A phenylalanine on a loop is the landmark of this site on a toxin from Algoriphagus. Beside it lie a leucine, a stretch of helix and a strand of largely hydrophobic residues, all faced by helices 2 and 3 of a 67-residue minibinder.

Target sequence: MASYRLSVKAEEDLTEIYTYGILQFGYSQAGRYTAGLEETLLNLAQFLYLGKESNFLYRGLREFIYKSHLIFYLIEEEGILIVRILHQSRDYKNFI

Starting binder: ESLRERLSKRIDKALEEFKDEDPELASSLARFFRKLMKSSNNEEDLREIYRQFYEAIKEELRRSKKQ

Computed backbone of the complex, before any changes:
Amino acid sequence: MASYRLSVKAEEDLTEIYTYGILQFGYSQAGRYTAGLEETLLNLAQFLYLGKESNFLYRGLREFIYKSHLIFYLIEEEGILIVRILHQSRDYKNFI
Amino acid sequence: ESLRERLSKRIDKALEEFKDEDPELASSLARFFRKLMKSSNNEEDLREIYRQFYEAIKEELRRSKKQ
């Protein structure tokens, strides 16, 4: 069954997104944003090639944009590994 | 006709060729696309959602036709 797993760094990224969202927009909006983000991760695990190739950053890496964030992932035998979830404004070469 | 409607029609057309090969995938992609479109409030986000899905659907069609 196709699924996703989060790297340690991606788990930290998700936590930072949620906590920043709470501080800026409150619990309700932060919750909706992260719920939509997590649903997007699940759908990427079912549609492995939905994200575009980003081989210039790392061989086999794919990226998908959810609102203000870039989701970086690798395809695995039975799903995907979420590598990072970074704000679009970042120079993500330093964080991959 | 709204931007949301125009972009949705384009995605539906792109999925039409794919429906015969994998109607369940086509249905799931359409549902996911529409949910993201409904959750977005600005044109920049709508166009980005469209671009990502359109490019992915084209790639899937290319792969399936080469099998």

All structures and outcomes here are computed rather than measured, and real binding may differ. Each design is made from the template, the best binder up to that point.

The first design combines Leu25Tyr in helix 2 with Glu48Met in helix 3. The binder's Leu25 rests against the target's Phe47, and its Glu48 against the target's Ile65. Versus the starting binder, the pair is predicted to bind far better, and it becomes the template. Both new residues keep the same partners. An aromatic ring may suit Phe47, and an uncharged chain Ile65, but the gain cannot be divided between them.

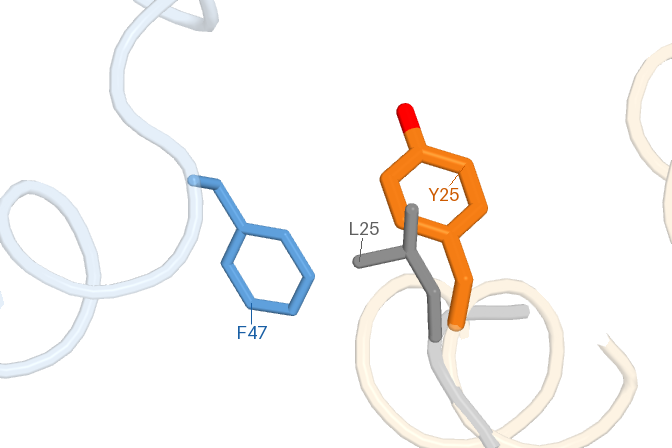
Leu25Tyr beside Phe47, with the old side chain gray, the new one orange and target residues blue. Here and below, any dashes link polar atoms that lie close in one sampled model; the text follows the consensus of the predictions, so the two can differ.

Phe32Leu and Phe53Ile come together. In helix 2, Phe32 lies against the target's Thr40, Asn43, Leu50 and Phe64; in helix 3, Phe53 meets Leu50 and Phe64. The replacements render the binder far less potent in the prediction and are dropped. Leu32 reaches only Asn43 and Phe47, Ile53 just grazes Leu50, and the binder's Leu36 loses Phe64 and Tyr66. The smaller side chains probably leave the hydrophobic center underfilled.

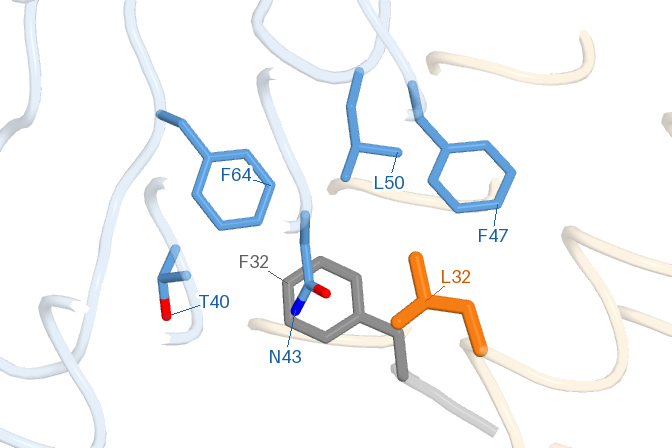
Phe32Leu with the target's Thr40, Asn43, Phe47, Leu50 and Phe64.

Phe32Met swaps the ring spanning the target's Thr40, Asn43, Leu50 and Phe64 for a flexible chain. If it goes ahead, the template is expected to be much the better binder, so Phe32 stays. Methionine touches Asn43, Phe47 and Leu50 but misses Thr40 and Phe64, suggesting that hydrophobicity without the ring's breadth is insufficient.

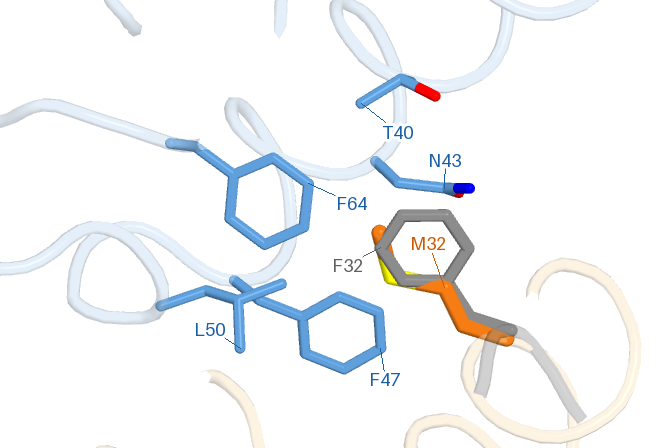
Phe32Met with the target's Thr40, Asn43, Phe47, Leu50 and Phe64.

Ser39Glu replaces a helix 2 serine that hydrogen-bonds to the target's Lys67, partly through backbone. Versus the template, it is predicted to bind about equally well and is not kept. Glutamate only brushes Tyr66 and Lys67, forming no salt bridge. The serine's hydrogen bonds appear dispensable here.

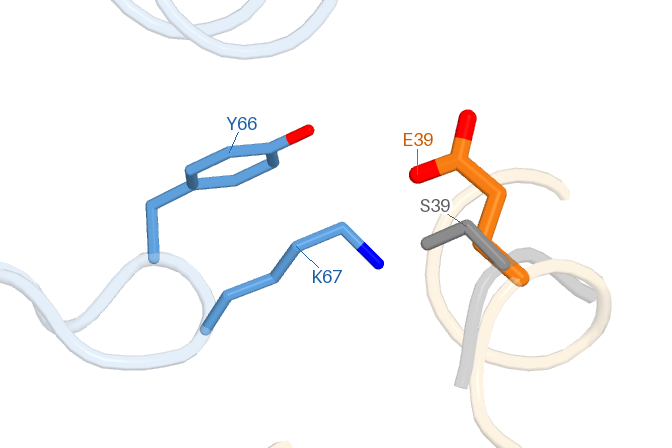
Ser39Glu with the target's Tyr66 and Lys67.

Gln52Lys alters a helix 3 residue that lies against the target's Phe64 and Ile65 and hydrogen-bonds to the Ile65 backbone. It renders the binder far less potent in the model and is discarded. The prediction settles on no reliable arrangement of the complex, so new contacts cannot be read. A charge may be hard to accommodate against this hydrophobic strand.

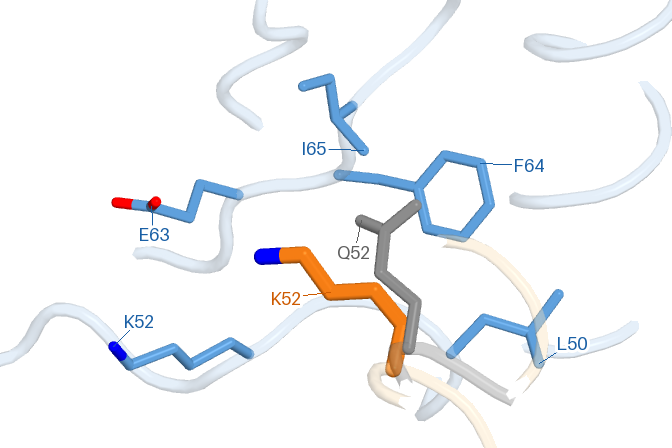
Gln52Lys with the target's Leu50, Lys52, Glu63, Phe64 and Ile65.

Tyr25Val puts a small, branched residue where the binder's tyrosine meets the target's Phe47. If it goes ahead, the template is predicted to bind far more strongly, so tyrosine remains. Valine still touches Phe47, but probably covers less of the ring, and it is also less comfortable in a helix.

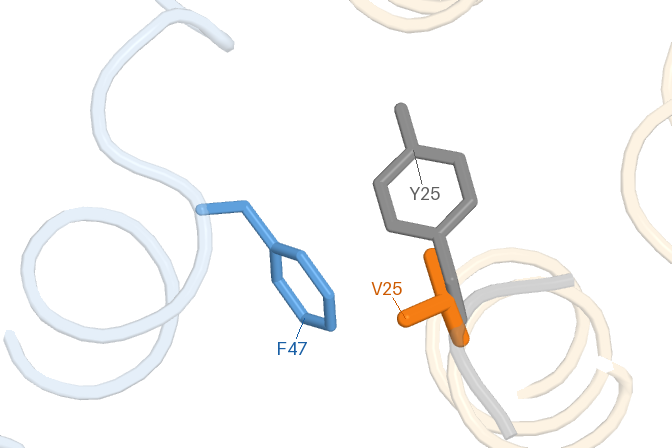
Tyr25Val beside the target's Phe47.

Phe53Leu removes the binder ring that contacts the target's Leu50 and Phe64. Versus the template, its predicted binding is far worse, and it is dropped. Leucine makes no lasting contact with the target. The binder's Phe33 now meets Leu50 and Phe64, but apparently cannot make up for the missing ring.

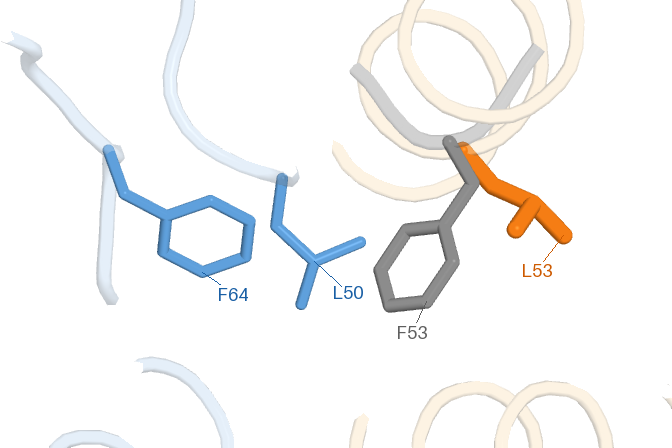
Phe53Leu with the target's Leu50 and Phe64.

Phe32Leu returns alone, at the position touching the target's Thr40, Asn43, Leu50 and Phe64. It renders the binder less potent in the prediction and is not kept. Leucine again reaches only Asn43 and Phe47, and the binder's Leu36 loses Phe64. The loss is milder than with Phe53Ile included, suggesting that both replacements hurt that earlier design.

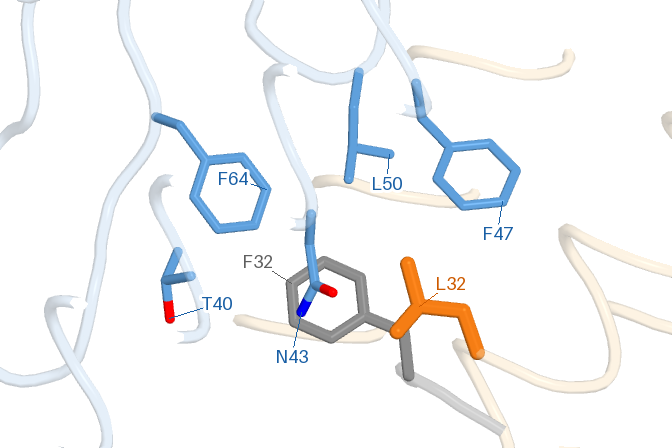
Phe32Leu with the target's Thr40, Asn43, Phe47, Leu50 and Phe64.

Asp45Glu lengthens a helix 3 side chain that has no consistent contact with the target. If it goes ahead, the template is expected to be outperformed, so this design takes its place. Glu45 forms a salt bridge with the target's Lys67. The extra methylene probably brings the same negative charge within easier reach.

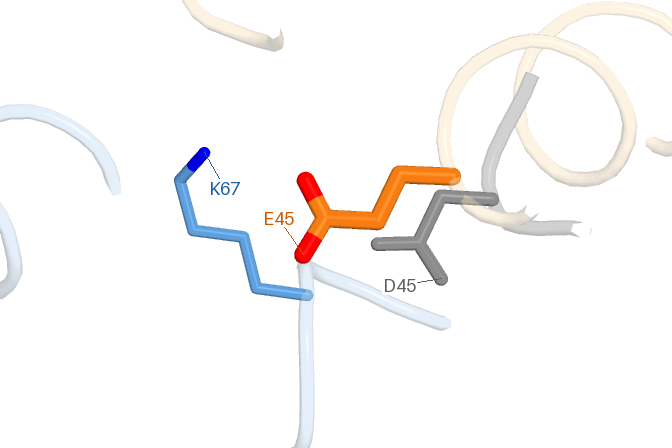
Asp45Glu beside the target's Lys67.

Ser28Gly and Lys35Met both fall in helix 2. Ser28 touches the target's Phe47, while Lys35 lies along its Glu39 and forms a salt bridge to it. Versus the template, the pair is predicted to bind about equally well and is not adopted. Gly28 only skims Phe47, and Met35 keeps contact with Glu39 without the charge pairing. The binder's Phe33 also takes over Leu50 and Phe64 from Phe53. The tie could conceal opposing effects.

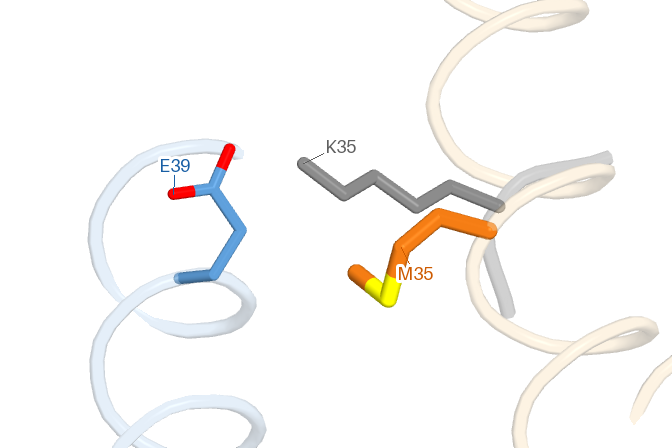
Lys35Met beside the target's Glu39.

Lys35Phe places a ring where the binder's lysine pairs with the target's Glu39. It renders the binder less potent in the model, and lysine stays. Phe35 lies against Gly36 and Glu39 of the target, but the added contact seems a poor trade for the salt bridge.

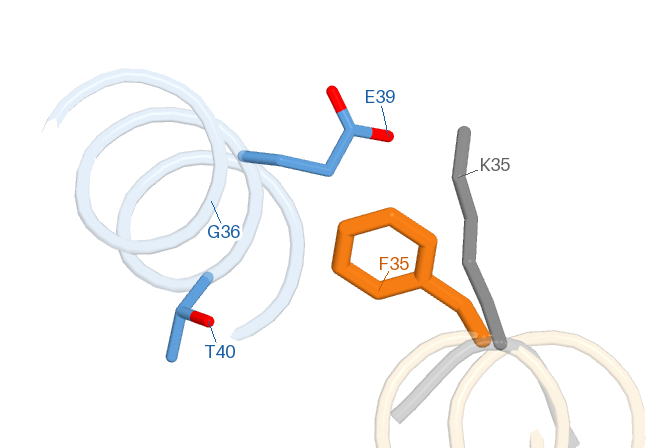
Lys35Phe with the target's Gly36, Glu39 and Thr40.

Phe33Tyr now accompanies Lys35Phe in helix 2. In the template, Phe33 has no regular target contact, and Lys35 pairs with the target's Glu39. If both go ahead, the template is predicted to remain the better binder, so neither is kept. Tyr33 lightly touches Leu50 and Phe64, which Phe53 loses, while Phe35 again meets Gly36 and Glu39. Tyrosine offers no evident rescue of the missing charge pair.

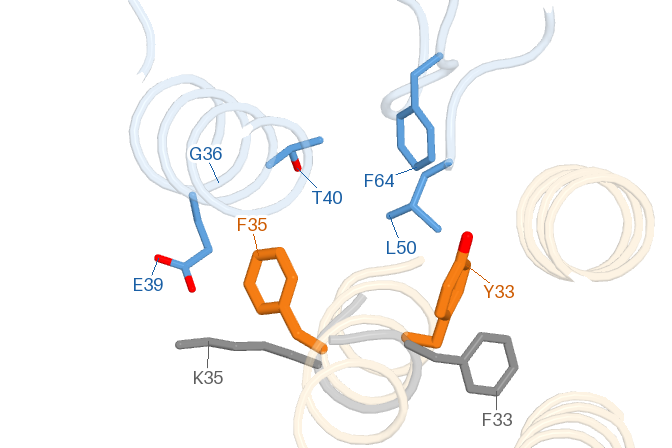
Lys35Phe and Phe33Tyr with the target's Gly36, Glu39, Thr40, Leu50 and Phe64.

Ala56Gly removes a helix 3 methyl group that touches the target's Leu50. Versus the template, predicted binding is about the same, and alanine is retained. Glycine makes only glancing contact with Tyr49 and Leu50, while the binder's Glu59 comes against Tyr49. Either the methyl adds little or the new contact offsets its loss.

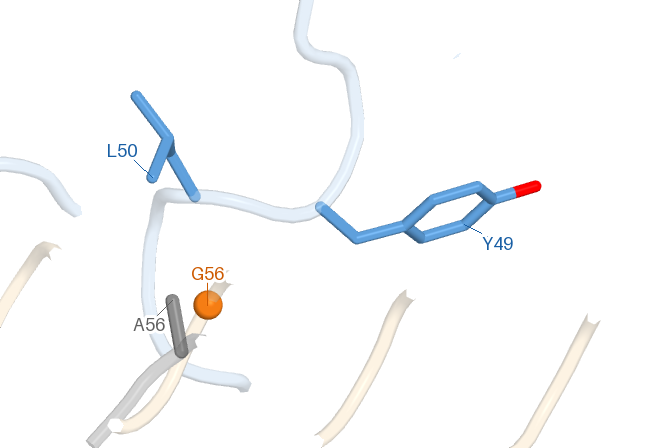
Ala56Gly with the target's Tyr49 and Leu50.

Glu45Thr replaces the binder's salt-bridge partner for the target's Lys67. It renders the binder far less potent in the prediction and is discarded. Threonine has no stable target contact, and the backbone hydrogen bond between the binder's Ser39 and Lys67 also disappears. Like aspartate, threonine is probably too short, and it lacks the charge as well.

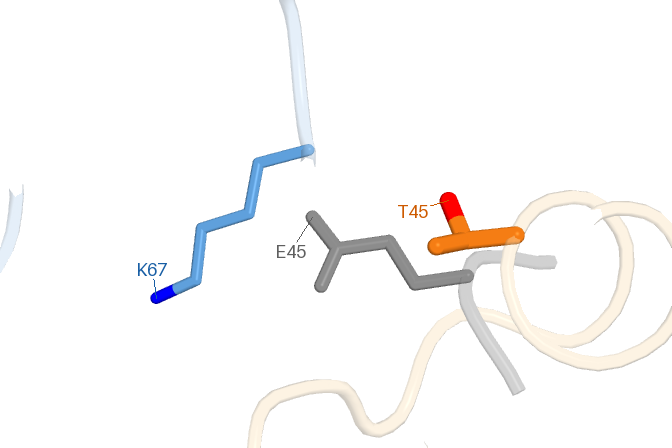
Glu45Thr beside the target's Lys67.

Ser28Gly is tried alone, removing the binder side chain that touches the target's Phe47. If it goes ahead, the template is expected to be outperformed, and glycine is carried forward. Gly28 hardly meets Phe47, while the binder's Phe32 trades contact with Phe47 for Phe64. The extra room may help the helix settle, although the same Phe32 shift occurs in unimproved designs, so the contacts do not fully explain the gain. The result also implies that Lys35Met cancels this benefit in the earlier pair.

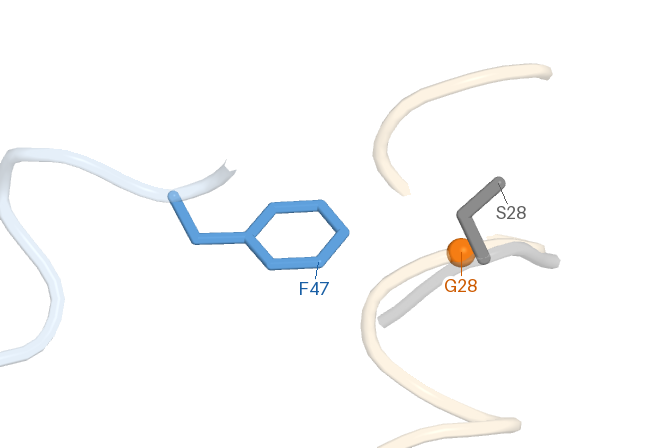
Ser28Gly beside the target's Phe47.

Gln52Glu turns an amide into an acid where the binder meets the target's Phe64, Ile65 and the Ile65 backbone. Versus the template, it is predicted to bind far worse, and glutamine stays. Glutamate keeps those contacts, including the hydrogen bond, so they do not account for the loss. Since lysine also fares badly, the likely cost is burying a charge of either sign.

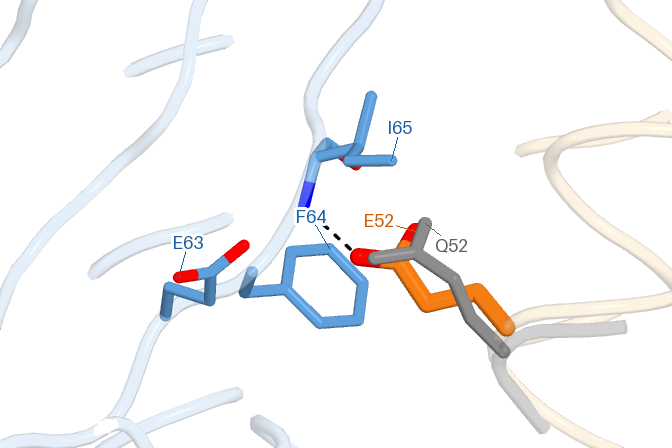
Gln52Glu with the target's Glu63, Phe64 and Ile65.

The best design overall carries Leu25Tyr, Ser28Gly, Asp45Glu and Glu48Met. It is predicted to bind far better than the starting binder, with a confidently modelled interface.

Final binder: ESLRERLSKRIDKALEEFKDEDPEYASGLARFFRKLMKSSNNEEELRMIYRQFYEAIKEELRRSKKQ

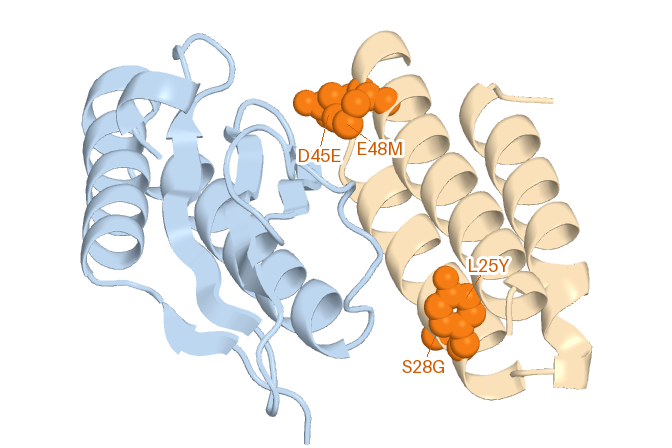
The final complex, with the target pale blue, the binder pale orange and side chains that differ from the start as orange spheres.

The predictions favor a binder with an aromatic center: phenylalanines at positions 32 and 53 over the target's Leu50 and Phe64, with Leu29 and Leu36 extending the hydrophobic contact. Around the target's Phe47, they favor a large ring at binder position 25 and glycine at 28. Along the strand, they favor neutral Gln52 bonded to the Ile65 backbone, with Met48 nearby, though methionine's contribution is never isolated. At the edges, the binder's Lys35 pairs with the target's Glu39, and its Glu45 with Lys67. Positions 39 and 56 tolerate the replacements tried. The changes to avoid are smaller aliphatic residues at 25, 32 or 53, either charge at 52, hydrophobic replacements for Lys35, and side chains at 45 too short to pair steadily with Lys67.